# Swaps in a minibinder against acylphosphatase

The target is acylphosphatase from a Candidatus Woesearchaeota archaeon.

Target sequence: MITAQIIINGLVQGVSFRYYTKKTALSLGLTGFVKNLKDGSVEIVVRGNKDNINKLINWCKKGSEQAKVENVKIKEINLIEKFNLFEIRY

Starting binder sequence: DEEEDDDEERRELRALLRKIFREMVREYFRLRAEVAAMRARGEGDSEEEAFEAQQKKDFAGDIILEIAEVFSEGASVRKLRRAYREIMRKLNR

All structures and outcomes described here are computed by a prediction model rather than measured, and real binding may differ.

## E8P+F51W+D58N+E69D

Predicted affinity falls sharply relative to the starting design, our first template, and the variant has no reliable pose. On the template's helix 2, F51 rests against target L37 and K38, D58 hydrogen-bonds to target N36, and E69 lies against target Y19. These swaps enlarge, neutralize and shorten them, respectively. Binder E8 makes no lasting contact, but proline could disrupt helix 1.

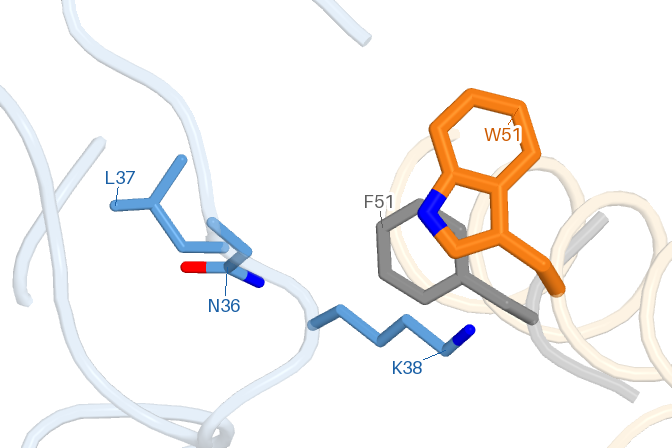
F51W near target N36, L37 and K38, overlaid on the template's pose, with the old side chain gray, the new one orange and target residues blue. Throughout, dashed lines are the polar contacts of just the one model drawn; the description keeps to bonds found in a majority of the models.

## F51V+Q55M+D58S+L65V

The calculation strongly disfavors this variant and cannot place it with confidence. Valine shrinks both binder F51 and binder L65, which leans on target Y19, and suits a helix poorly. Methionine cannot reproduce the hydrogen bond from binder Q55 to the backbone of target Y90, and serine may fall short of target N36.

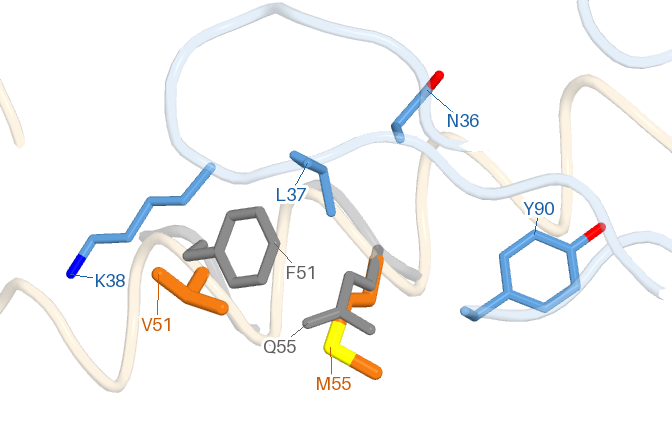
F51V and Q55M on the template's pose, with target N36, L37, K38 and Y90.

## E48Q+D58E+E66F+E69D

This combination is computed to be unfavorable, with an uncertain pose. Glutamine removes the charge behind binder E48's salt bridge to target K38, and a bulky ring replaces binder E66, which only grazes target Y19. The acids at 58 and 69 change reach. No single swap can be blamed.

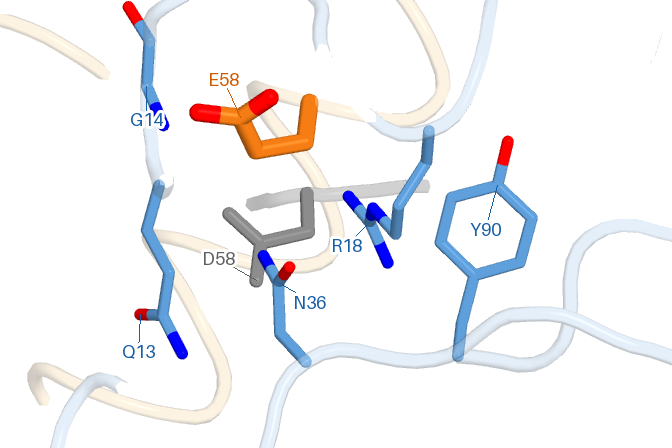
D58E with target Q13, G14, R18, N36 and Y90.

## E47S+Q55I+D58K+D62L

Predicted affinity is far lower, and no dependable pose emerges. In the template, binder D62 forms a salt bridge with target R18 and both touches and hydrogen-bonds to target Y90. Leucine can make neither polar contact, and lysine at 58 may repel that arginine. The variant also gives up the amide of binder Q55 and the acid of binder E47, which skims target K38.

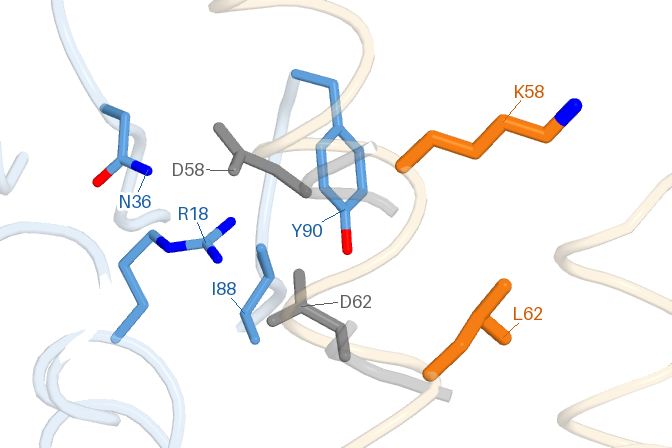
D62L and D58K overlaid on the template's pose, beside target R18, N36, I88 and Y90.

## E47N+E86D

The pair is predicted to be damaging, and the binder's placement becomes doubtful. Binder E47 hardly meets target K38, and binder E86, on helix 3, has no steady partner. Losing a negative charge near the lysine might matter, but such sparse contacts explain little.

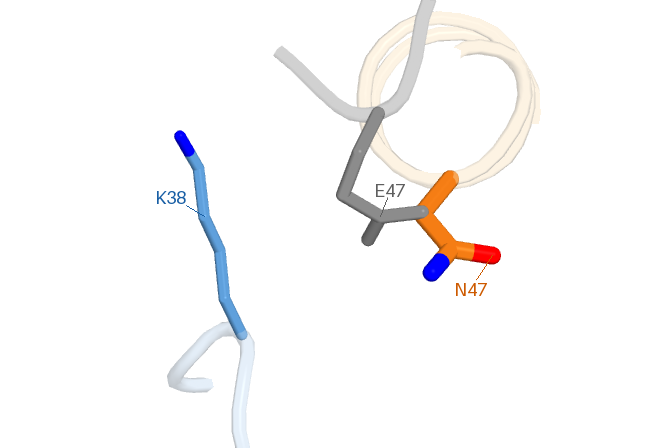
E47N beside target K38.

## E86W+K90Y

Predicted affinity falls with these two aromatic swaps on helix 3, and the pose is unsettled. Binder K90 sits near target K22, so removing its positive charge should ease repulsion. Any such benefit fails to show when tyrosine arrives together with tryptophan at 86.

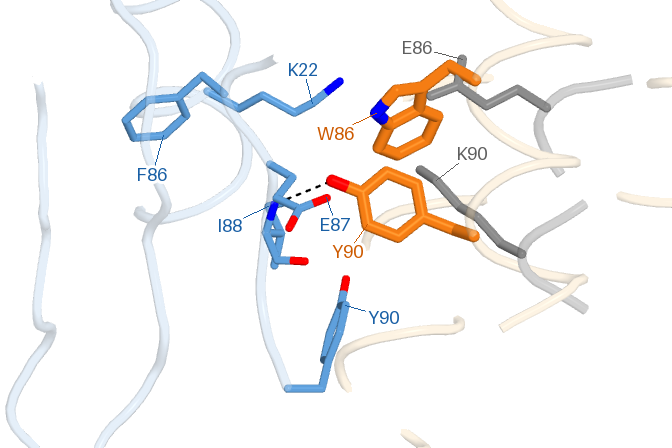
K90Y and E86W with target K22, F86, E87, I88 and Y90.

## E86D

This swap is favored by the calculation, and the variant becomes the template. Neither acid contacts the target steadily, so direct contacts do not explain the gain. The result does suggest that E47N was the liability in E47N+E86D.

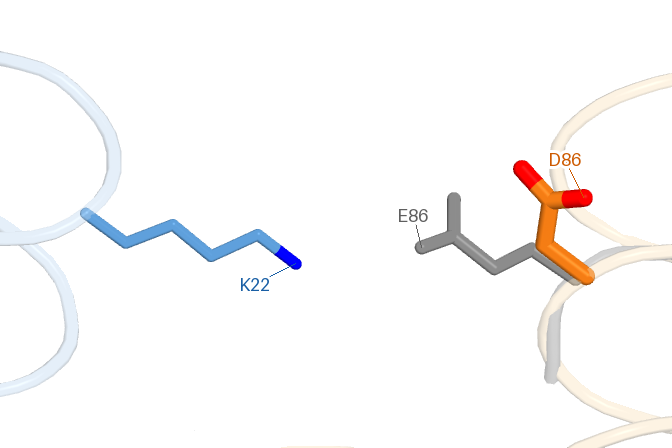
E86D with target K22.

## E48Y+F51Q+D58S+D62M

Against the new template, these swaps are computed to be highly unfavorable, leaving no trustworthy pose. They remove the acids facing target K38, N36 and R18, along with the ring covering target L37. Stripping so much negative charge from helix 2 probably suits this basic surface poorly.

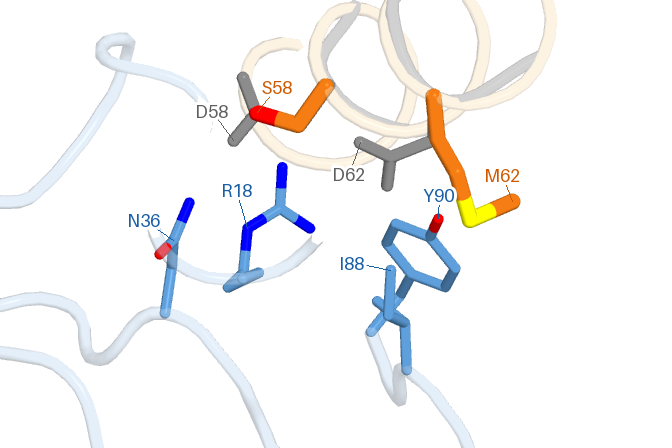
D62M and D58S placed on the template's pose, with target R18, N36, I88 and Y90.

## E47A+D62E

Predicted affinity drops steeply, and the model cannot settle on a pose. Glutamate keeps the charge of binder D62 but adds a methylene, which may misalign it with target R18 and Y90. Binder E47 again loses its charge near target K38, however, so length alone cannot be blamed.

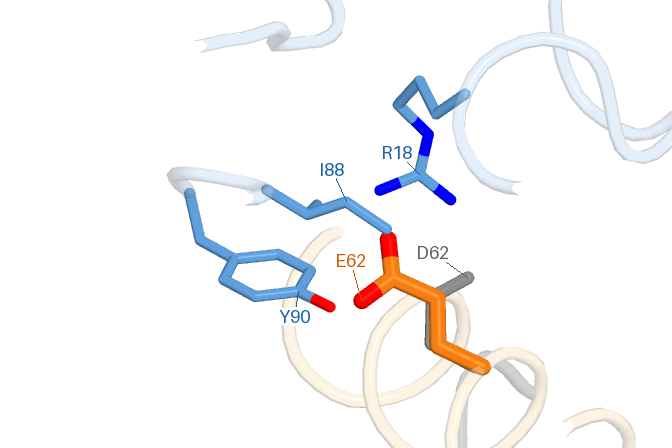
D62E superimposed on the template's pose, near target R18, I88 and Y90.

## F59Q

On its own, this swap is predicted to be severely damaging, with no reliable placement. Binder F59 lays its ring against target Y90. A flexible amide offers less nonpolar surface, which this template appears to need there.

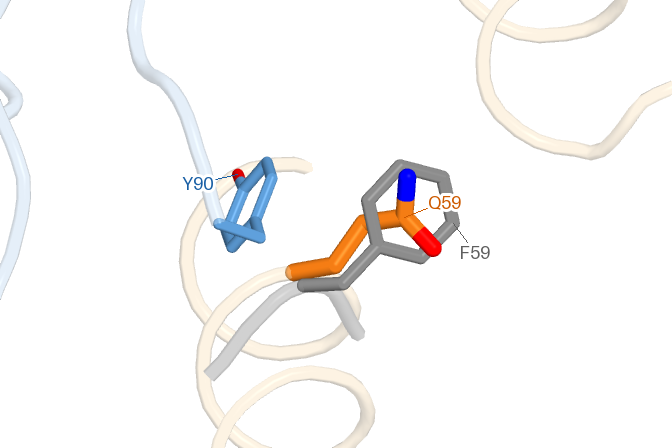
F59Q on the template's pose, beside target Y90.

## E48W+F59W

The calculation heavily disfavors the two tryptophans and leaves the pose in doubt. Binder position 59 stays aromatic, though the larger ring may fit poorly against target Y90. Position 48 can no longer form a salt bridge to target K38. Either change could be responsible.

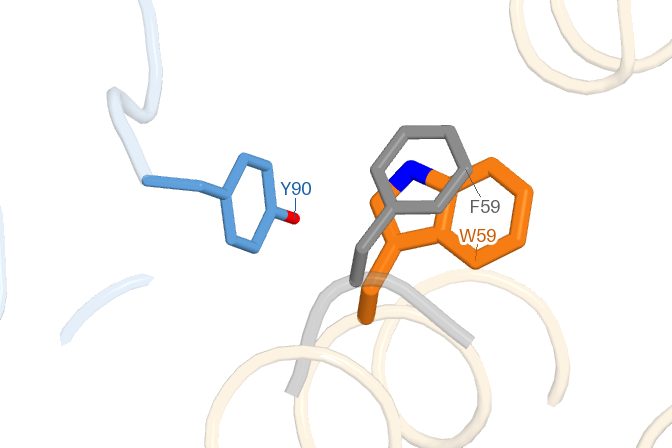
F59W with target Y90.

## D58Q+E69V

Predicted affinity is much lower, and no convincing complex forms. In this template, binder E69 pairs with target K23 as well as touching target Y19, and valine cannot keep that salt bridge. Glutamine at 58 is longer than the aspartate bonded to target N36, and uncharged.

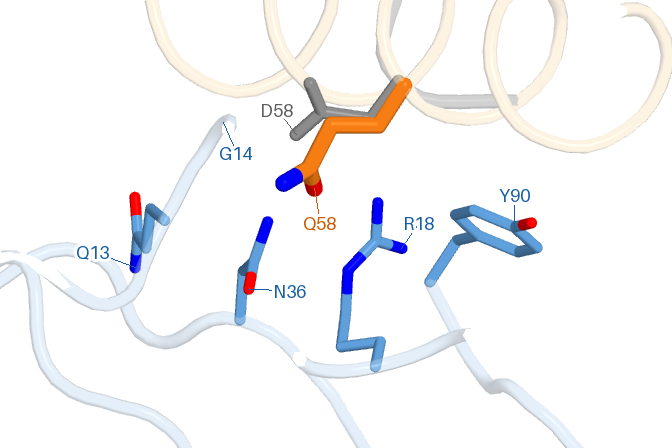
D58Q overlaid on the template's pose, with target Q13, G14, R18, N36 and Y90.

## E48N

This swap is predicted to be tolerated, with essentially no change, and the template stays. A hydrogen bond replaces the salt bridge to target K38, while binder D58 comes to rest against target R18. A neutral polar partner for the lysine appears sufficient.

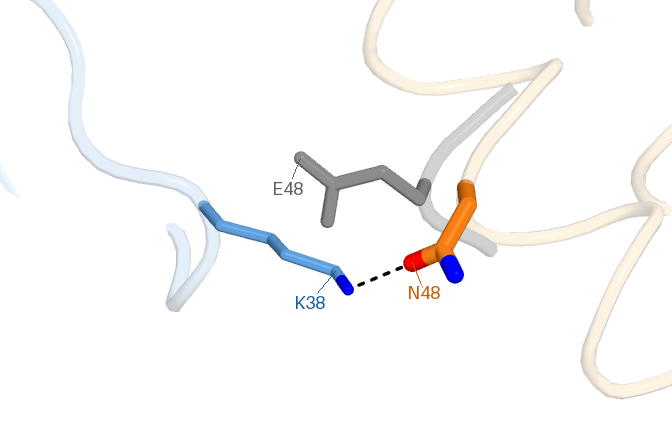
E48N next to target K38.

## E48D+D62L

Predicted affinity falls a long way, and the pose is unreliable. Aspartate preserves the charge facing target K38, whereas leucine forfeits binder D62's polar contacts with target R18 and Y90. Since position 48 accepts the similarly sized asparagine, D62L is the likelier cause.

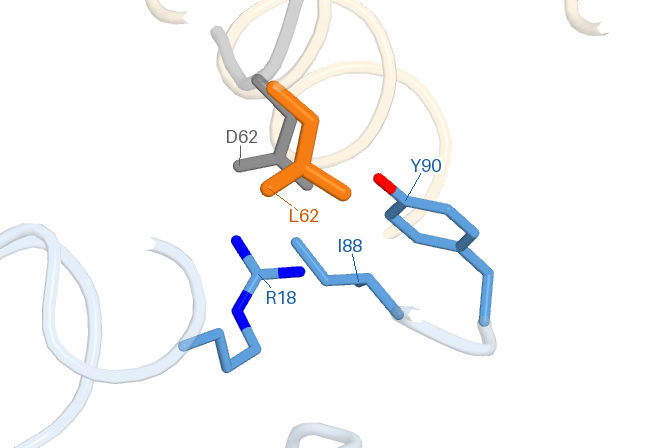
D62L laid over the template's pose, with target R18, I88 and Y90.

## Q55E

This single swap is computed to be very unfavorable, yielding no credible pose. In the current template, binder Q55 only brushes target N36 and Y90. Glutamate keeps the shape but adds charge and cannot donate a hydrogen bond. Such light contacts do not account for so large a loss.

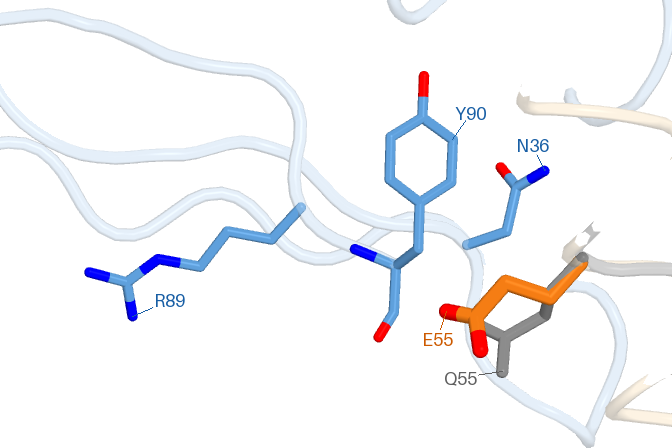
Q55E on the template's pose, near target N36, R89 and Y90.

## K90Y

The swap is disfavored by the calculation. It removes the like charge near target K22, but the tyrosine only grazes target E87 and I88. Binder Q55 gains a hydrogen bond to the backbone of target Y90 and binder D58 meets target R18, while binder Q54 loses its hydrogen bond to target Q13. Relieving an apparent repulsion need not improve a design.

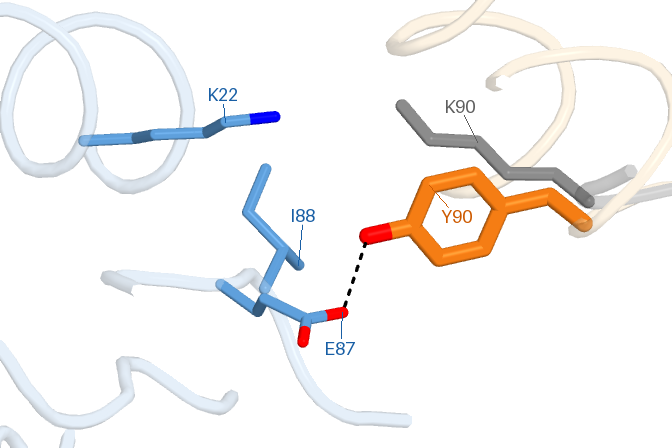
K90Y with target K22, E87 and I88.

## E48D+Q55E+K56R+F59Q

Predicted affinity rises greatly, and this variant becomes the template. Binder D48 keeps the salt bridge to target K38, Q59 still lies against target Y90, and R56 has no steady partner, like the lysine before it. Binder E55 now forms a salt bridge with target R18, and presses against and hydrogen-bonds to target N36.

The neighbors rearrange too. Binder D58 leaves target N36 for a salt bridge with R18, binder D62 gives up that arginine and touches target Y19, and binder F51 extends its contact to target N36. Q55E and F59Q are each very damaging alone in the predictions, so the swaps appear to depend on one another, and none earns sole credit.

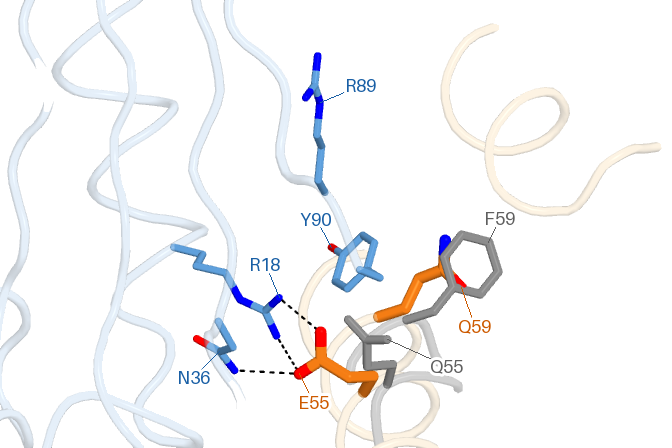
Q55E and F59Q with target R18, N36, R89 and Y90.

## E55F+D62Y

These swaps are predicted to be strongly damaging, and the pose becomes uncertain. Phenylalanine cannot supply binder E55's polar bonds to target R18 and N36. Tyrosine may be too large for the place where binder D62 touches target Y19 and hydrogen-bonds to target Y90.

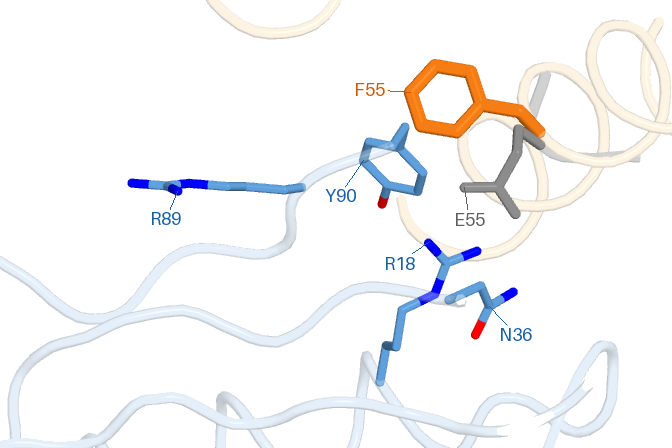
E55F superimposed on the template's pose, with target R18, N36, R89 and Y90.

## E69D+S72A

The pair is predicted to be advantageous and is carried forward. Binder D69 keeps the hydrogen bond to target Y19 and the salt bridge to target K23, though it no longer lies along that lysine. Position 72 has no lasting target contact before or after. Alanine may stabilize helix 2, or the shorter acid may pay less for being held still, but the two effects are not separated.

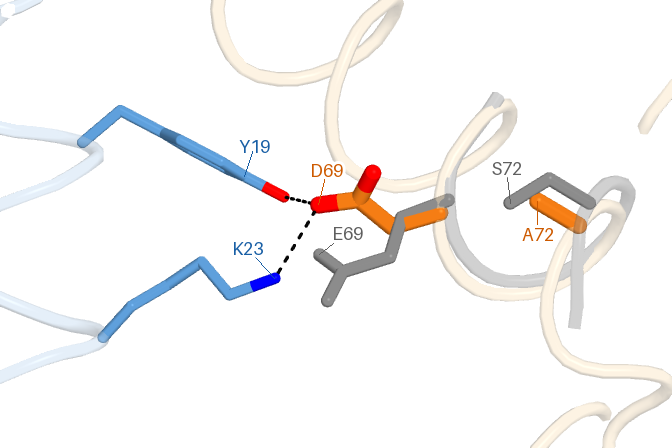
E69D and S72A with target Y19 and K23.

## What the target wants from a binder

The best design carries E48D+Q55E+K56R+F59Q+E69D+S72A+E86D. Its predicted affinity is far higher than the starting design's, and its interface is modelled with confidence.

Final binder sequence: DEEEDDDEERRELRALLRKIFREMVREYFRLRAEVAAMRARGEGDSEDEAFEAQERKDQAGDIILEIADVFAEGASVRKLRRAYRDIMRKLNR

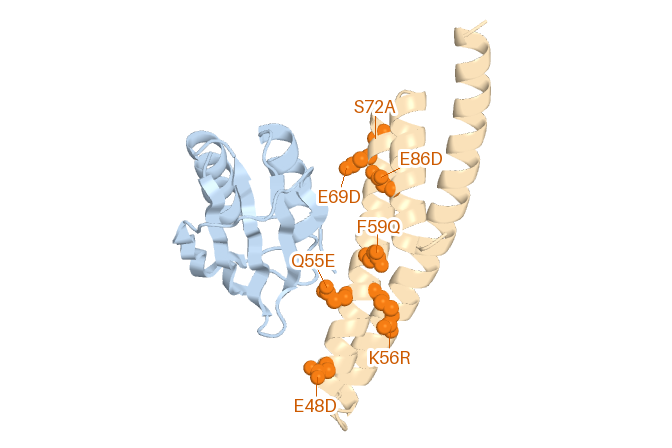
The final complex, with the target pale blue, the binder pale orange and side chains that differ from the start as orange spheres.

The predictions favor an acidic face on binder helix 2, matched to the target's basic residues. Binder E55 and D58 pair with target R18, E55 also hydrogen-bonds to target N36, and D69 engages target K23 and Y19. Position 48 suits an acid or a small amide facing target K38. Aspartate is retained at 62, between target Y19 and Y90.

Among these charges, binder F51 covers target N36, L37 and K38, and binder L65 rests on target Y19, which also makes a backbone hydrogen bond with binder E66. Position 59 lies against target Y90, where glutamine is favored only together with the swaps at 48, 55 and 56. On helix 3, the calculation prefers D86 to glutamate and K90 to tyrosine, for reasons the contacts leave unclear.

The predictions argue against stripping acids from helix 2 or adding bulky aromatics to it. Every variant that alters binder E47, F51, D58 or D62 fares worse, although each carries other swaps too. Above all, a swap disfavored alone can be favored in combination, so judge it together with its neighbors.